# A nanobody against an ABM domain-containing protein

The target is an ABM domain-containing protein from the leotiomyceta fungi, and the sequence used may be just one domain of it.

Target sequence: MLTTHPDTDMRAKPDQESISKLSAKLQEASAVYSKDKETLSWHVMQSVHDPQDFCIVERYLNEGSQTYHLNNPYWKTFDPYVIPLLEKEMDLRRFEELEEKKE

The site is mostly helical. One stretch runs from Lys21 to Lys35 and includes Ala31 and Val32. The other carries Pro73, Tyr74, Lys76, Thr77, Pro80 and Tyr81.

The binder is a nanobody, with binding loops CDR1, CDR2 and CDR3. Residues are numbered sequentially along each chain, without an antibody numbering scheme.

Starting binder: QVQLQESGGGLVQAGGSLRLSCAASGSIGKILAMDWDRQAPGKQRELVATIFSDGYTYYADSVKGRFTISRDNAKNTVYLQMNSLKPEDTAVYYCNALVMDDDDDVYDYWGQGTQVTVSS

Predicted structure:
């Protein structure tokens, strides 16, 4: 079974308000999106070294599974809120998970 | 369940103003955002303005500086103040609310729309 694994890197503007708003919005999005059908996980992380840096790691059963996430009505509030808080464009990369070695 | 009731539409001359209202009622959960969309004849619906639960706002470029979205939390009512209206603003304006329930499931609700017509 091949899982689809989008990774999105984000960099907030350097002021504390932008960092705090981005952190809170990402946590809200994680709570909402993690429950979407065929979504295995929707995790958000902040760099331990640079508070401006955030990462979203998403896992879906397969490529078609992301359709449920894209159809969640929450999506339409995400970009209008998040993009003005960013110092630069989001960096989205897509992966398929390699097979895990079983013991 | 959430019901949305728009009001305030009408006919206005170019350069004029209108104020739209959208009242939310019913079993209101956590409202994450409320927005105004519009749809002109023969065109797709487009987002006009959003107000988020923390008070942050968004405006489409075509209306920025002319329209102002605001909210009265005591009345669960959102307003769109539309100034310097142009014939291009003619459309049916729809209110939308994005609501999160206790299980973090998200639903959107739509009003029936209110017609705004701007004559030259």
């Amino acid at each position: 079974m091949l899982t689809t694994h989008p990774d999105t890197d984000m960099r907030a503007k350097p002021d504390q308000e932008s960092i705090s708003k981005l952190s809170a919005k990402l946590q809200e999005a994680s709570a909402v999106y993690s429950k979407d059908k065929e979504t295995l996980s929707w995790h958000v992380m902040q760099s331990v070294h640079d508070p401006q840096d955030f990462c979203i790691v998403e896992r879906y059963l397969n490529e078609g599974s992301q359709t449920y996430h894209l159809n969640n009505p929450y999506w339409k509030t995400f970009d209008p809120y998040v993009i003005p808080l960013l110092e630069k464009e989001m960096d989205l990369r897509r992966f398929e998970e390699l097979e895990e070695k079983k013991e | 369940q959430v019901q949305l009731q728009e009001s305030g539409g009408g006919l206005v001359q170019a350069g004029g103003s209108l104020r739209l209202s959208c009242a939310a009622s019913g079993s209101i959960g956590k409202i994450l955002a409320m927005d105004w969309d519009r749809q002109a004849p023969g065109k797709q619906r487009e987002l006009v303005a959003t107000i988020f639960s923390d008070g942050y706002t968004y405006y489409a470029d075509s209306v920025k500086g002319r329209f102002t979205i605001s909210r009265d939390n005591a009345k669960n009512t959102v307003y769109l103040q539309m100034n310097s209206l142009k014939p291009e603003d003619t459309a049916v304006y729809y209110c939308n609310a994005l609501v999160m329930d206790d299980d973090d499931d998200v639903y959107d609700y739509w009003g029936q729309g209110t017609q705004v017509t701007v004559s030259s």

All structures and binding outcomes here are predictions from a modeled interface, not measurements. Each trial makes one or two swaps in the parent sequence, meaning the best design so far.

## Around the target's Thr77 and Tyr81

What happens on changing the binder's leucine 98 to tryptophan? This CDR3 leucine rests against the target's Pro73, Tyr74 and Thr77. The variant is predicted to bind far worse and is set aside. It cannot be placed on the target with confidence, so its contacts are unknown. The large, rigid indole may not fit a space that accommodates leucine.

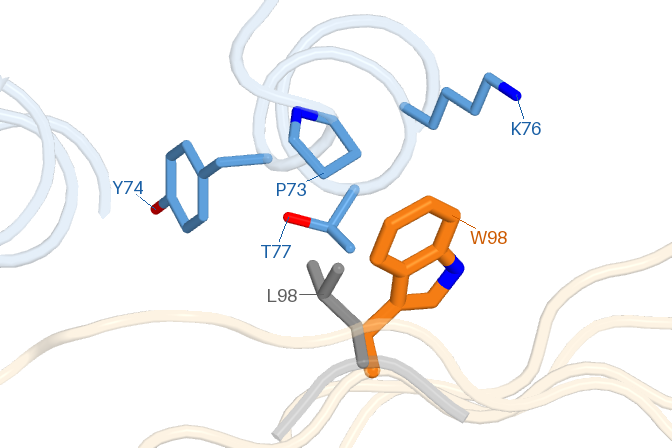
Leucine 98 to tryptophan near the target's Pro73, Tyr74, Lys76 and Thr77, with the old side chain gray, the new one orange and target residues blue. The close-ups each come from a single predicted structure, whose polar contacts are dashed; the discussion ignores those that don't recur across predictions.

How does phenylalanine 52 to valine fare in CDR2? The ring lies across the target's Thr77, Pro80 and Tyr81. The swap is predicted to diminish binding and is dropped. Valine only grazes Lys25, Thr77 and Tyr81, and the binder's Asp54 loses its salt bridge to the target's Lys21. Valine is probably too short to cover this patch.

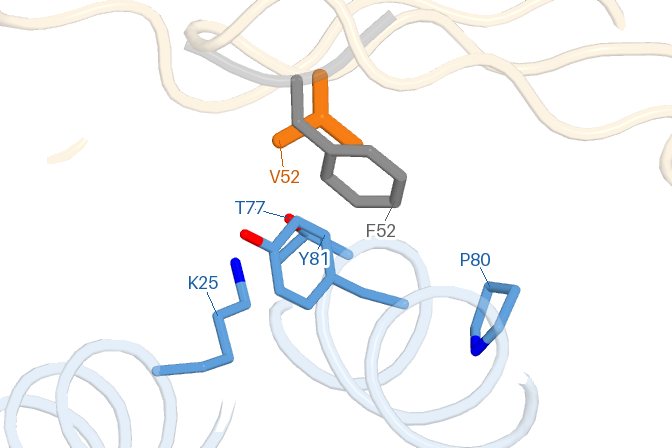
Phenylalanine 52 to valine, with the target's Lys25, Thr77, Pro80 and Tyr81.

What about tyrosine 56 to arginine together with tyrosine 107 to phenylalanine? Tyr56 in CDR2 leans on the target's Tyr81, while Tyr107 in CDR3 just brushes Pro73. Predicted binding is about the same, so the parent sequence stays. Arg56 lies along Lys21, Tyr81 and Leu85 and hydrogen-bonds to the Tyr81 backbone, and Phe107 still skims Pro73. The binder's Asn96, however, loses its hydrogen bond to the target's Lys76, so gains and losses may cancel.

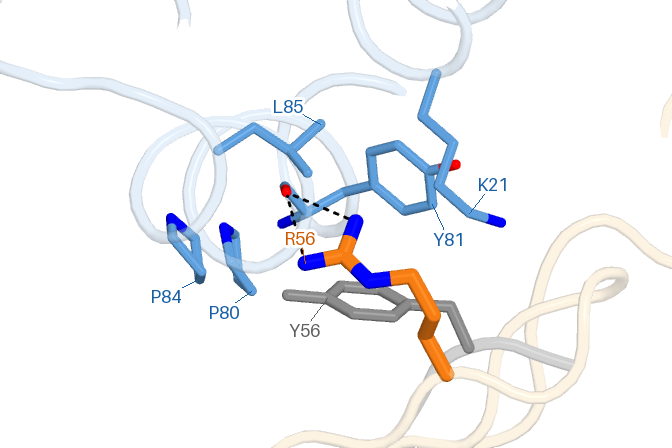
Tyrosine 56 to arginine, with the target's Lys21, Pro80, Tyr81, Pro84 and Leu85.

What follows from aspartate 54 to tyrosine plus tyrosine 56 to phenylalanine? Both CDR2 residues touch the target's Tyr81, and Asp54 also hydrogen-bonds to it and pairs with Lys21. This design is expected to be a far weaker binder and is discarded. No reliable bound arrangement emerges. Replacing a small acid with a bulky ring could disrupt the polar contacts, though the two swaps cannot be judged separately.

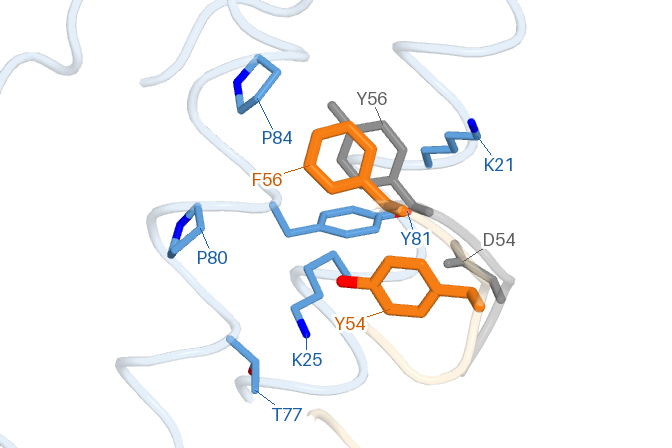
Aspartate 54 to tyrosine and tyrosine 56 to phenylalanine, with the target's Lys21, Lys25, Thr77, Pro80, Tyr81 and Pro84.

And phenylalanine 52 to leucine, again replacing the ring over the target's Thr77, Pro80 and Tyr81? The variant is predicted to bind worse and is not kept. Leucine reaches Thr77 and Tyr81 but misses Pro80. The binder's Tyr58 gains a hydrogen bond to the Lys76 backbone, but Asp54 loses its Lys21 salt bridge and its packing against Tyr81, and Val106 leaves Tyr74. Taken with valine, this suggests that the patch needs the breadth of a ring as well as a nonpolar side chain.

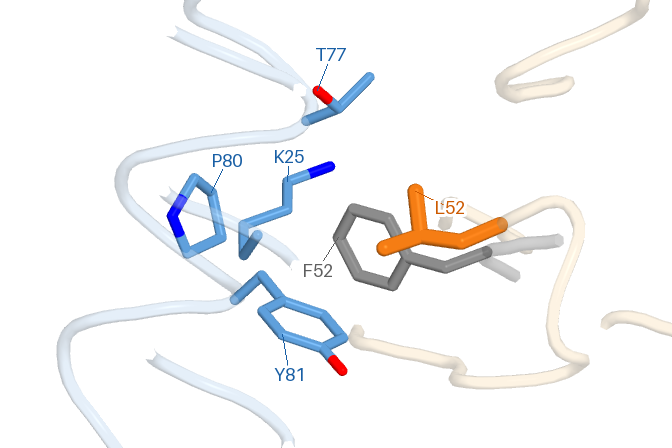
Phenylalanine 52 to leucine, with the target's Lys25, Thr77, Pro80 and Tyr81.

## CDR3, from the target's Lys76 to Lys35

What comes of asparagine 96 to leucine with valine 106 to glutamate? Asn96 hydrogen-bonds to the target's Lys76, and Val106 nestles against Val32 and Tyr74. The pair is predicted to diminish binding sharply and is dropped. The modeled complex is too uncertain to read. Either swap could be responsible, since leucine's side chain cannot hydrogen-bond and glutamate brings charge to a nonpolar contact.

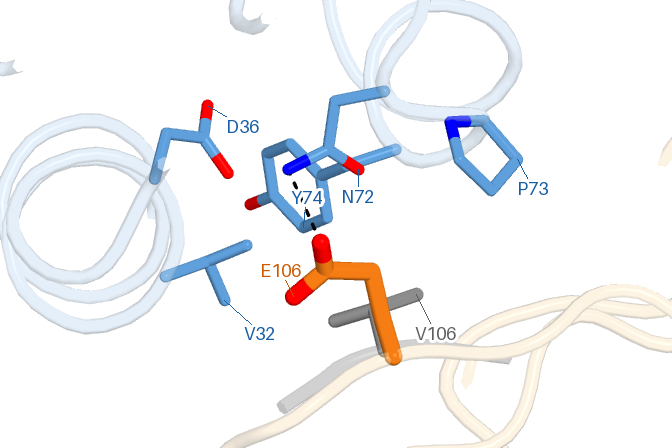
Valine 106 to glutamate, with the target's Val32, Asp36, Asn72, Pro73 and Tyr74.

Does aspartate 103 to tyrosine make a difference? The aspartate has only a glancing contact with the target's Lys35. Binding is predicted to be essentially unchanged, and the parent sequence stands. Tyr103 hydrogen-bonds to Lys35 through its backbone, which needs no particular side chain, so the ring probably adds little.

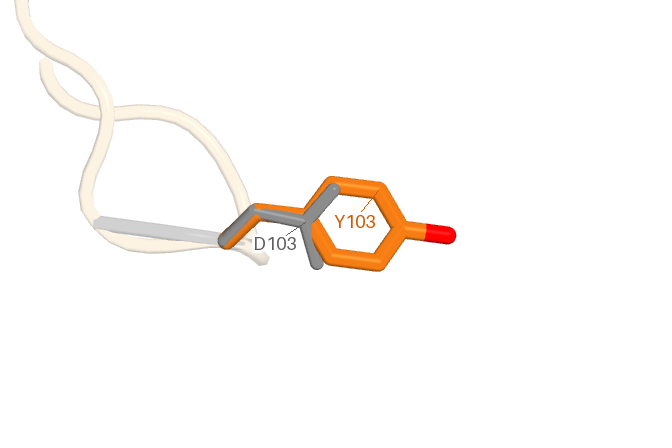
Aspartate 103 to tyrosine, with no target residue close enough to be drawn.

## The edges of the site, at Lys21, Lys35 and Pro80

How does the binder respond to tyrosine 56 to threonine? The tyrosine sits against the target's Tyr81. The swap is predicted to boost binding, and this design becomes the parent sequence. Thr56 keeps the Tyr81 contact and hydrogen-bonds to Lys21, while Asp54 gives up its salt bridge to that lysine. Elsewhere, the binder's Asp37 gains a salt bridge to Lys76. A short side chain with a hydroxyl seems well suited to meeting both Lys21 and Tyr81.

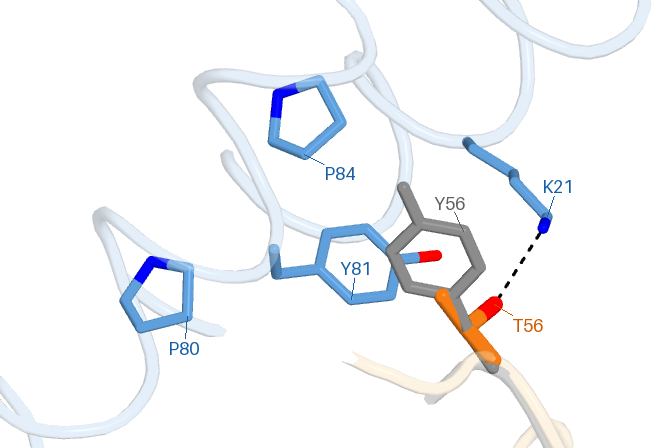
Tyrosine 56 to threonine, with the target's Lys21, Pro80, Tyr81 and Pro84.

What does aspartate 104 to leucine do? This CDR3 aspartate lies against the target's Ala31 and Lys35. The variant is predicted to bind about as well as the parent sequence, which is retained. Leucine touches the same residues, while the binder's Val106 gains contact with Pro73 and Asp37 loses its bridge to Lys76. The negative charge at 104 appears dispensable.

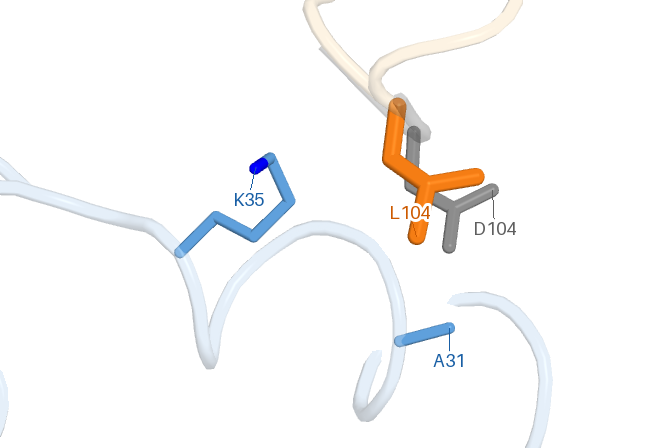
Aspartate 104 to leucine, with the target's Ala31 and Lys35.

What about aspartate 104 to glycine, which removes the side chain beside the target's Ala31 and Lys35? Predicted binding again holds level, and the swap is not adopted. Glycine makes only faint contact with Val32 and Lys35. Since an acid, a leucine and no side chain all fare alike, this position probably contributes little.

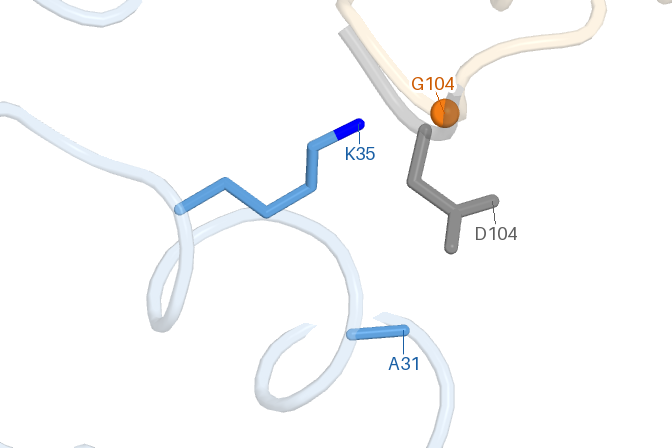
Aspartate 104 to glycine, with the target's Ala31 and Lys35.

Where does tyrosine 58 to leucine lead? This CDR2 ring rests on the target's Pro80. The design is expected to be a comparable binder, so the parent sequence remains. Leucine also covers Pro80, suggesting that a nonpolar surface is enough here. The binder's Val106 picks up Pro73, and Asp108 replaces Asp37 as the salt-bridge partner of Lys76.

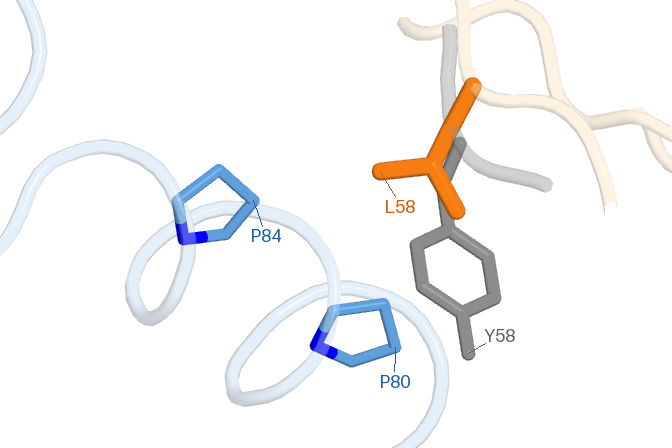
Tyrosine 58 to leucine, with the target's Pro80 and Pro84.

What is the effect of aspartate 54 to glutamate? In the parent sequence, Asp54 touches the target's Tyr81 and hydrogen-bonds to it. The variant is predicted to bind worse and is set aside. Glutamate keeps both interactions, so the contacts do not explain the result. Its longer, more flexible side chain may be harder to hold in place.

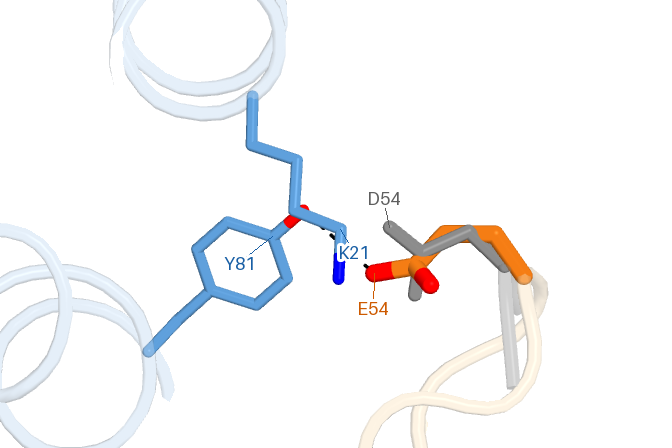
Aspartate 54 to glutamate, with the target's Lys21 and Tyr81.

How does threonine 56 to serine compare? Thr56 hydrogen-bonds to the target's Lys21 and touches Tyr81. The swap is predicted to leave binding about where it is, and threonine stays. Serine preserves both contacts, which suggests that the small size and hydroxyl matter more than threonine's methyl group.

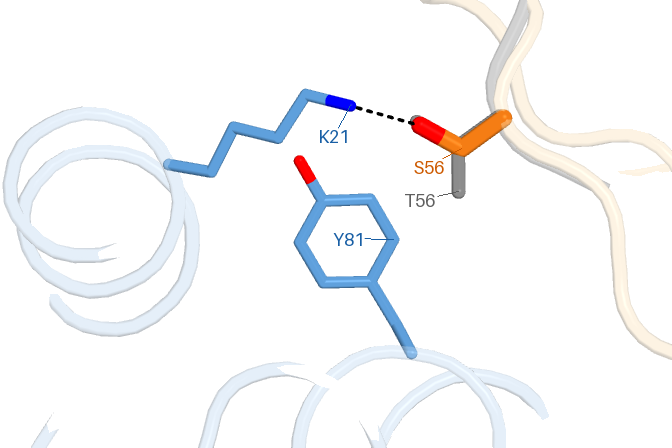
Threonine 56 to serine, with the target's Lys21 and Tyr81.

## The loops around the target's Thr77

What results from leucine 98 to isoleucine with aspartate 103 to asparagine? Leu98 contacts the target's Pro73, Tyr74 and Thr77, and the Asp103 backbone now hydrogen-bonds to Lys35. This design is expected to be a stronger binder and takes over as the parent sequence. Ile98 settles against Lys76 and Thr77, Asn103 keeps the backbone bond, and the binder's Val106 gains Pro73. Isoleucine's branching may fit better, or one less charge may suit the acidic CDR3, but neither swap is tested alone.

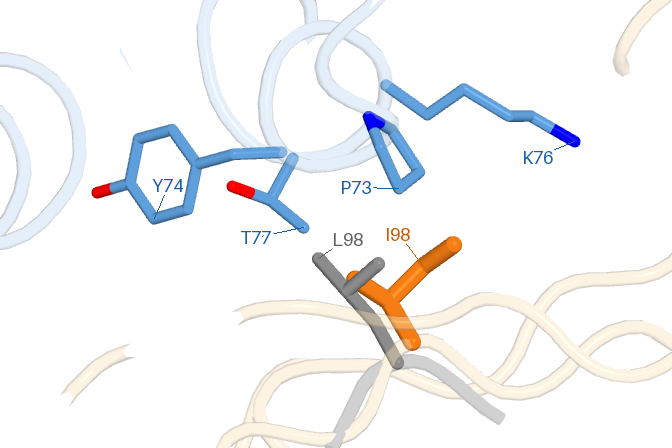
Leucine 98 to isoleucine, with the target's Pro73, Tyr74, Lys76 and Thr77.

What happens with phenylalanine 52 to valine alongside asparagine 103 to alanine? Phe52 spans the target's Thr77, Pro80 and Tyr81, and Asn103 bonds to Lys35 through its backbone. The variant is predicted to bind much worse and is discarded. Ala103 retains that bond, but Val52 lies against Tyr81 alone. The binder's Thr56 also loses Lys21, and Val106 loses Pro73. Valine's earlier result makes it the likelier cause, although alanine may contribute.

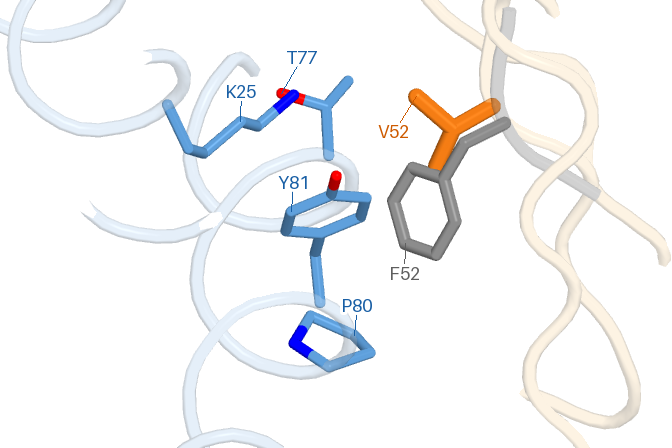
Phenylalanine 52 to valine, with the target's Lys25, Thr77, Pro80 and Tyr81.

What about alanine 33 to tyrosine combined with asparagine 96 to tryptophan? Ala33 in CDR1 just reaches the target's Thr77, and Asn96 hydrogen-bonds to Lys76. Together the swaps are predicted to diminish binding greatly, and they are dropped. Tyr33 presses against Thr77 and Trp96 against Lys76, but the hydrogen bond disappears. The binder's Asp37 and Ile98 also lose their interactions with Lys76, and Val106 loses Pro73. One or both rings may crowd the neighboring residues out of place.

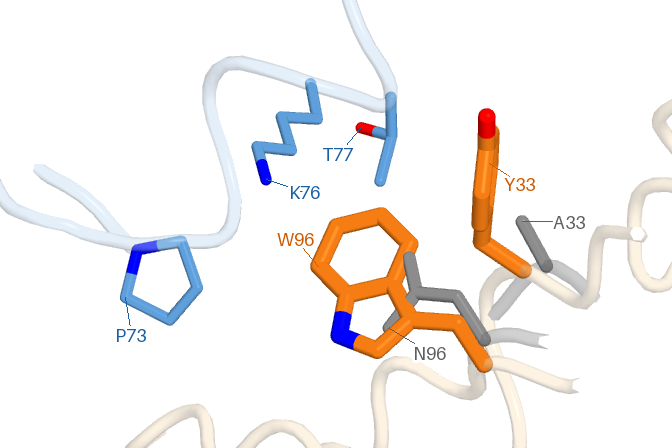
Alanine 33 to tyrosine and asparagine 96 to tryptophan, with the target's Pro73, Lys76 and Thr77.

How does leucine 32 to isoleucine fare? This CDR1 leucine lies against the target's Tyr74. The variant is predicted to bind better and becomes the parent sequence. Ile32 touches both Tyr74 and Thr77, although the binder's Ile98 slips away from Lys76. Branching closer to the backbone probably lets isoleucine fit this surface more fully without extra bulk.

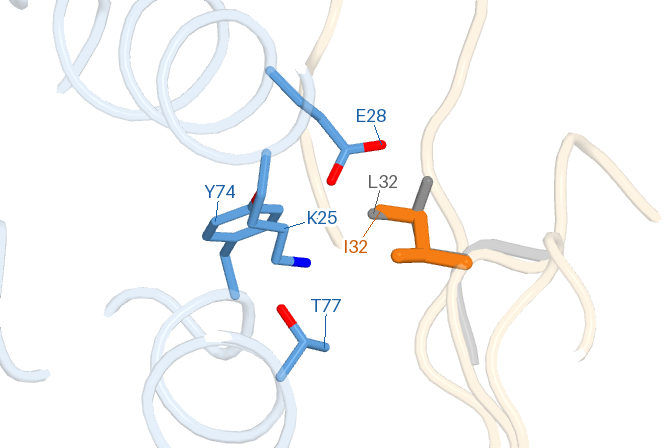
Leucine 32 to isoleucine, with the target's Lys25, Glu28, Tyr74 and Thr77.

## The interface as a whole

That last design is the best overall. It carries Ile32, Thr56, Ile98 and Asn103, has a confidently modeled interface, and is predicted to bind far better than the starting nanobody.

Final binder: QVQLQESGGGLVQAGGSLRLSCAASGSIGKIIAMDWDRQAPGKQRELVATIFSDGTTYYADSVKGRFTISRDNAKNTVYLQMNSLKPEDTAVYYCNAIVMDDNDDVYDYWGQGTQVTVSS

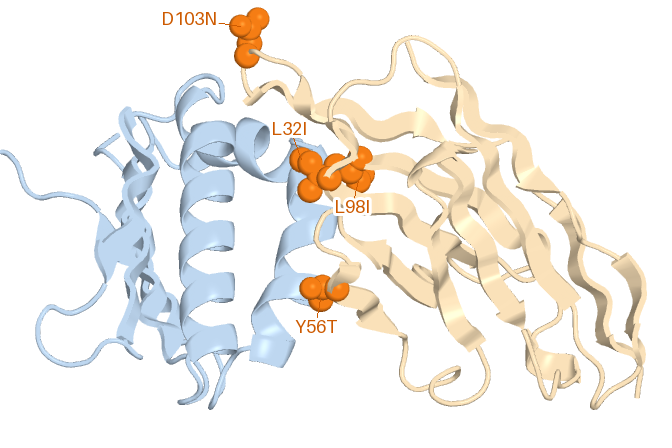
The final complex, with the target pale blue, the binder pale orange and the side chains that differ from the start as orange spheres.

So what does this target want from a binder? The predictions favor close nonpolar coverage of its Pro73 to Tyr81 stretch. That means a phenylalanine ring at binder position 52, across Thr77, Pro80 and Tyr81, and compact branched side chains around Tyr74 and Thr77: Ile32, Val106 and Ile98, the last supported only as part of a pair.

For polar contacts, they favor aspartate at 54 for the target's Tyr81 and threonine or serine at 56 for Lys21. Asn96, bonded to Lys76, also looks worth keeping, though it is only ever replaced alongside another swap. Binder position 58 accepts tyrosine or leucine over Pro80, and positions 103 and 104, near Lys35, tolerate quite different side chains.

The predictions argue against valine or leucine at 52, glutamate at 54 and tryptophan at 98. On the less direct evidence of paired swaps, they also discourage large rings at 33, 54 and 96 and a negative charge at 106.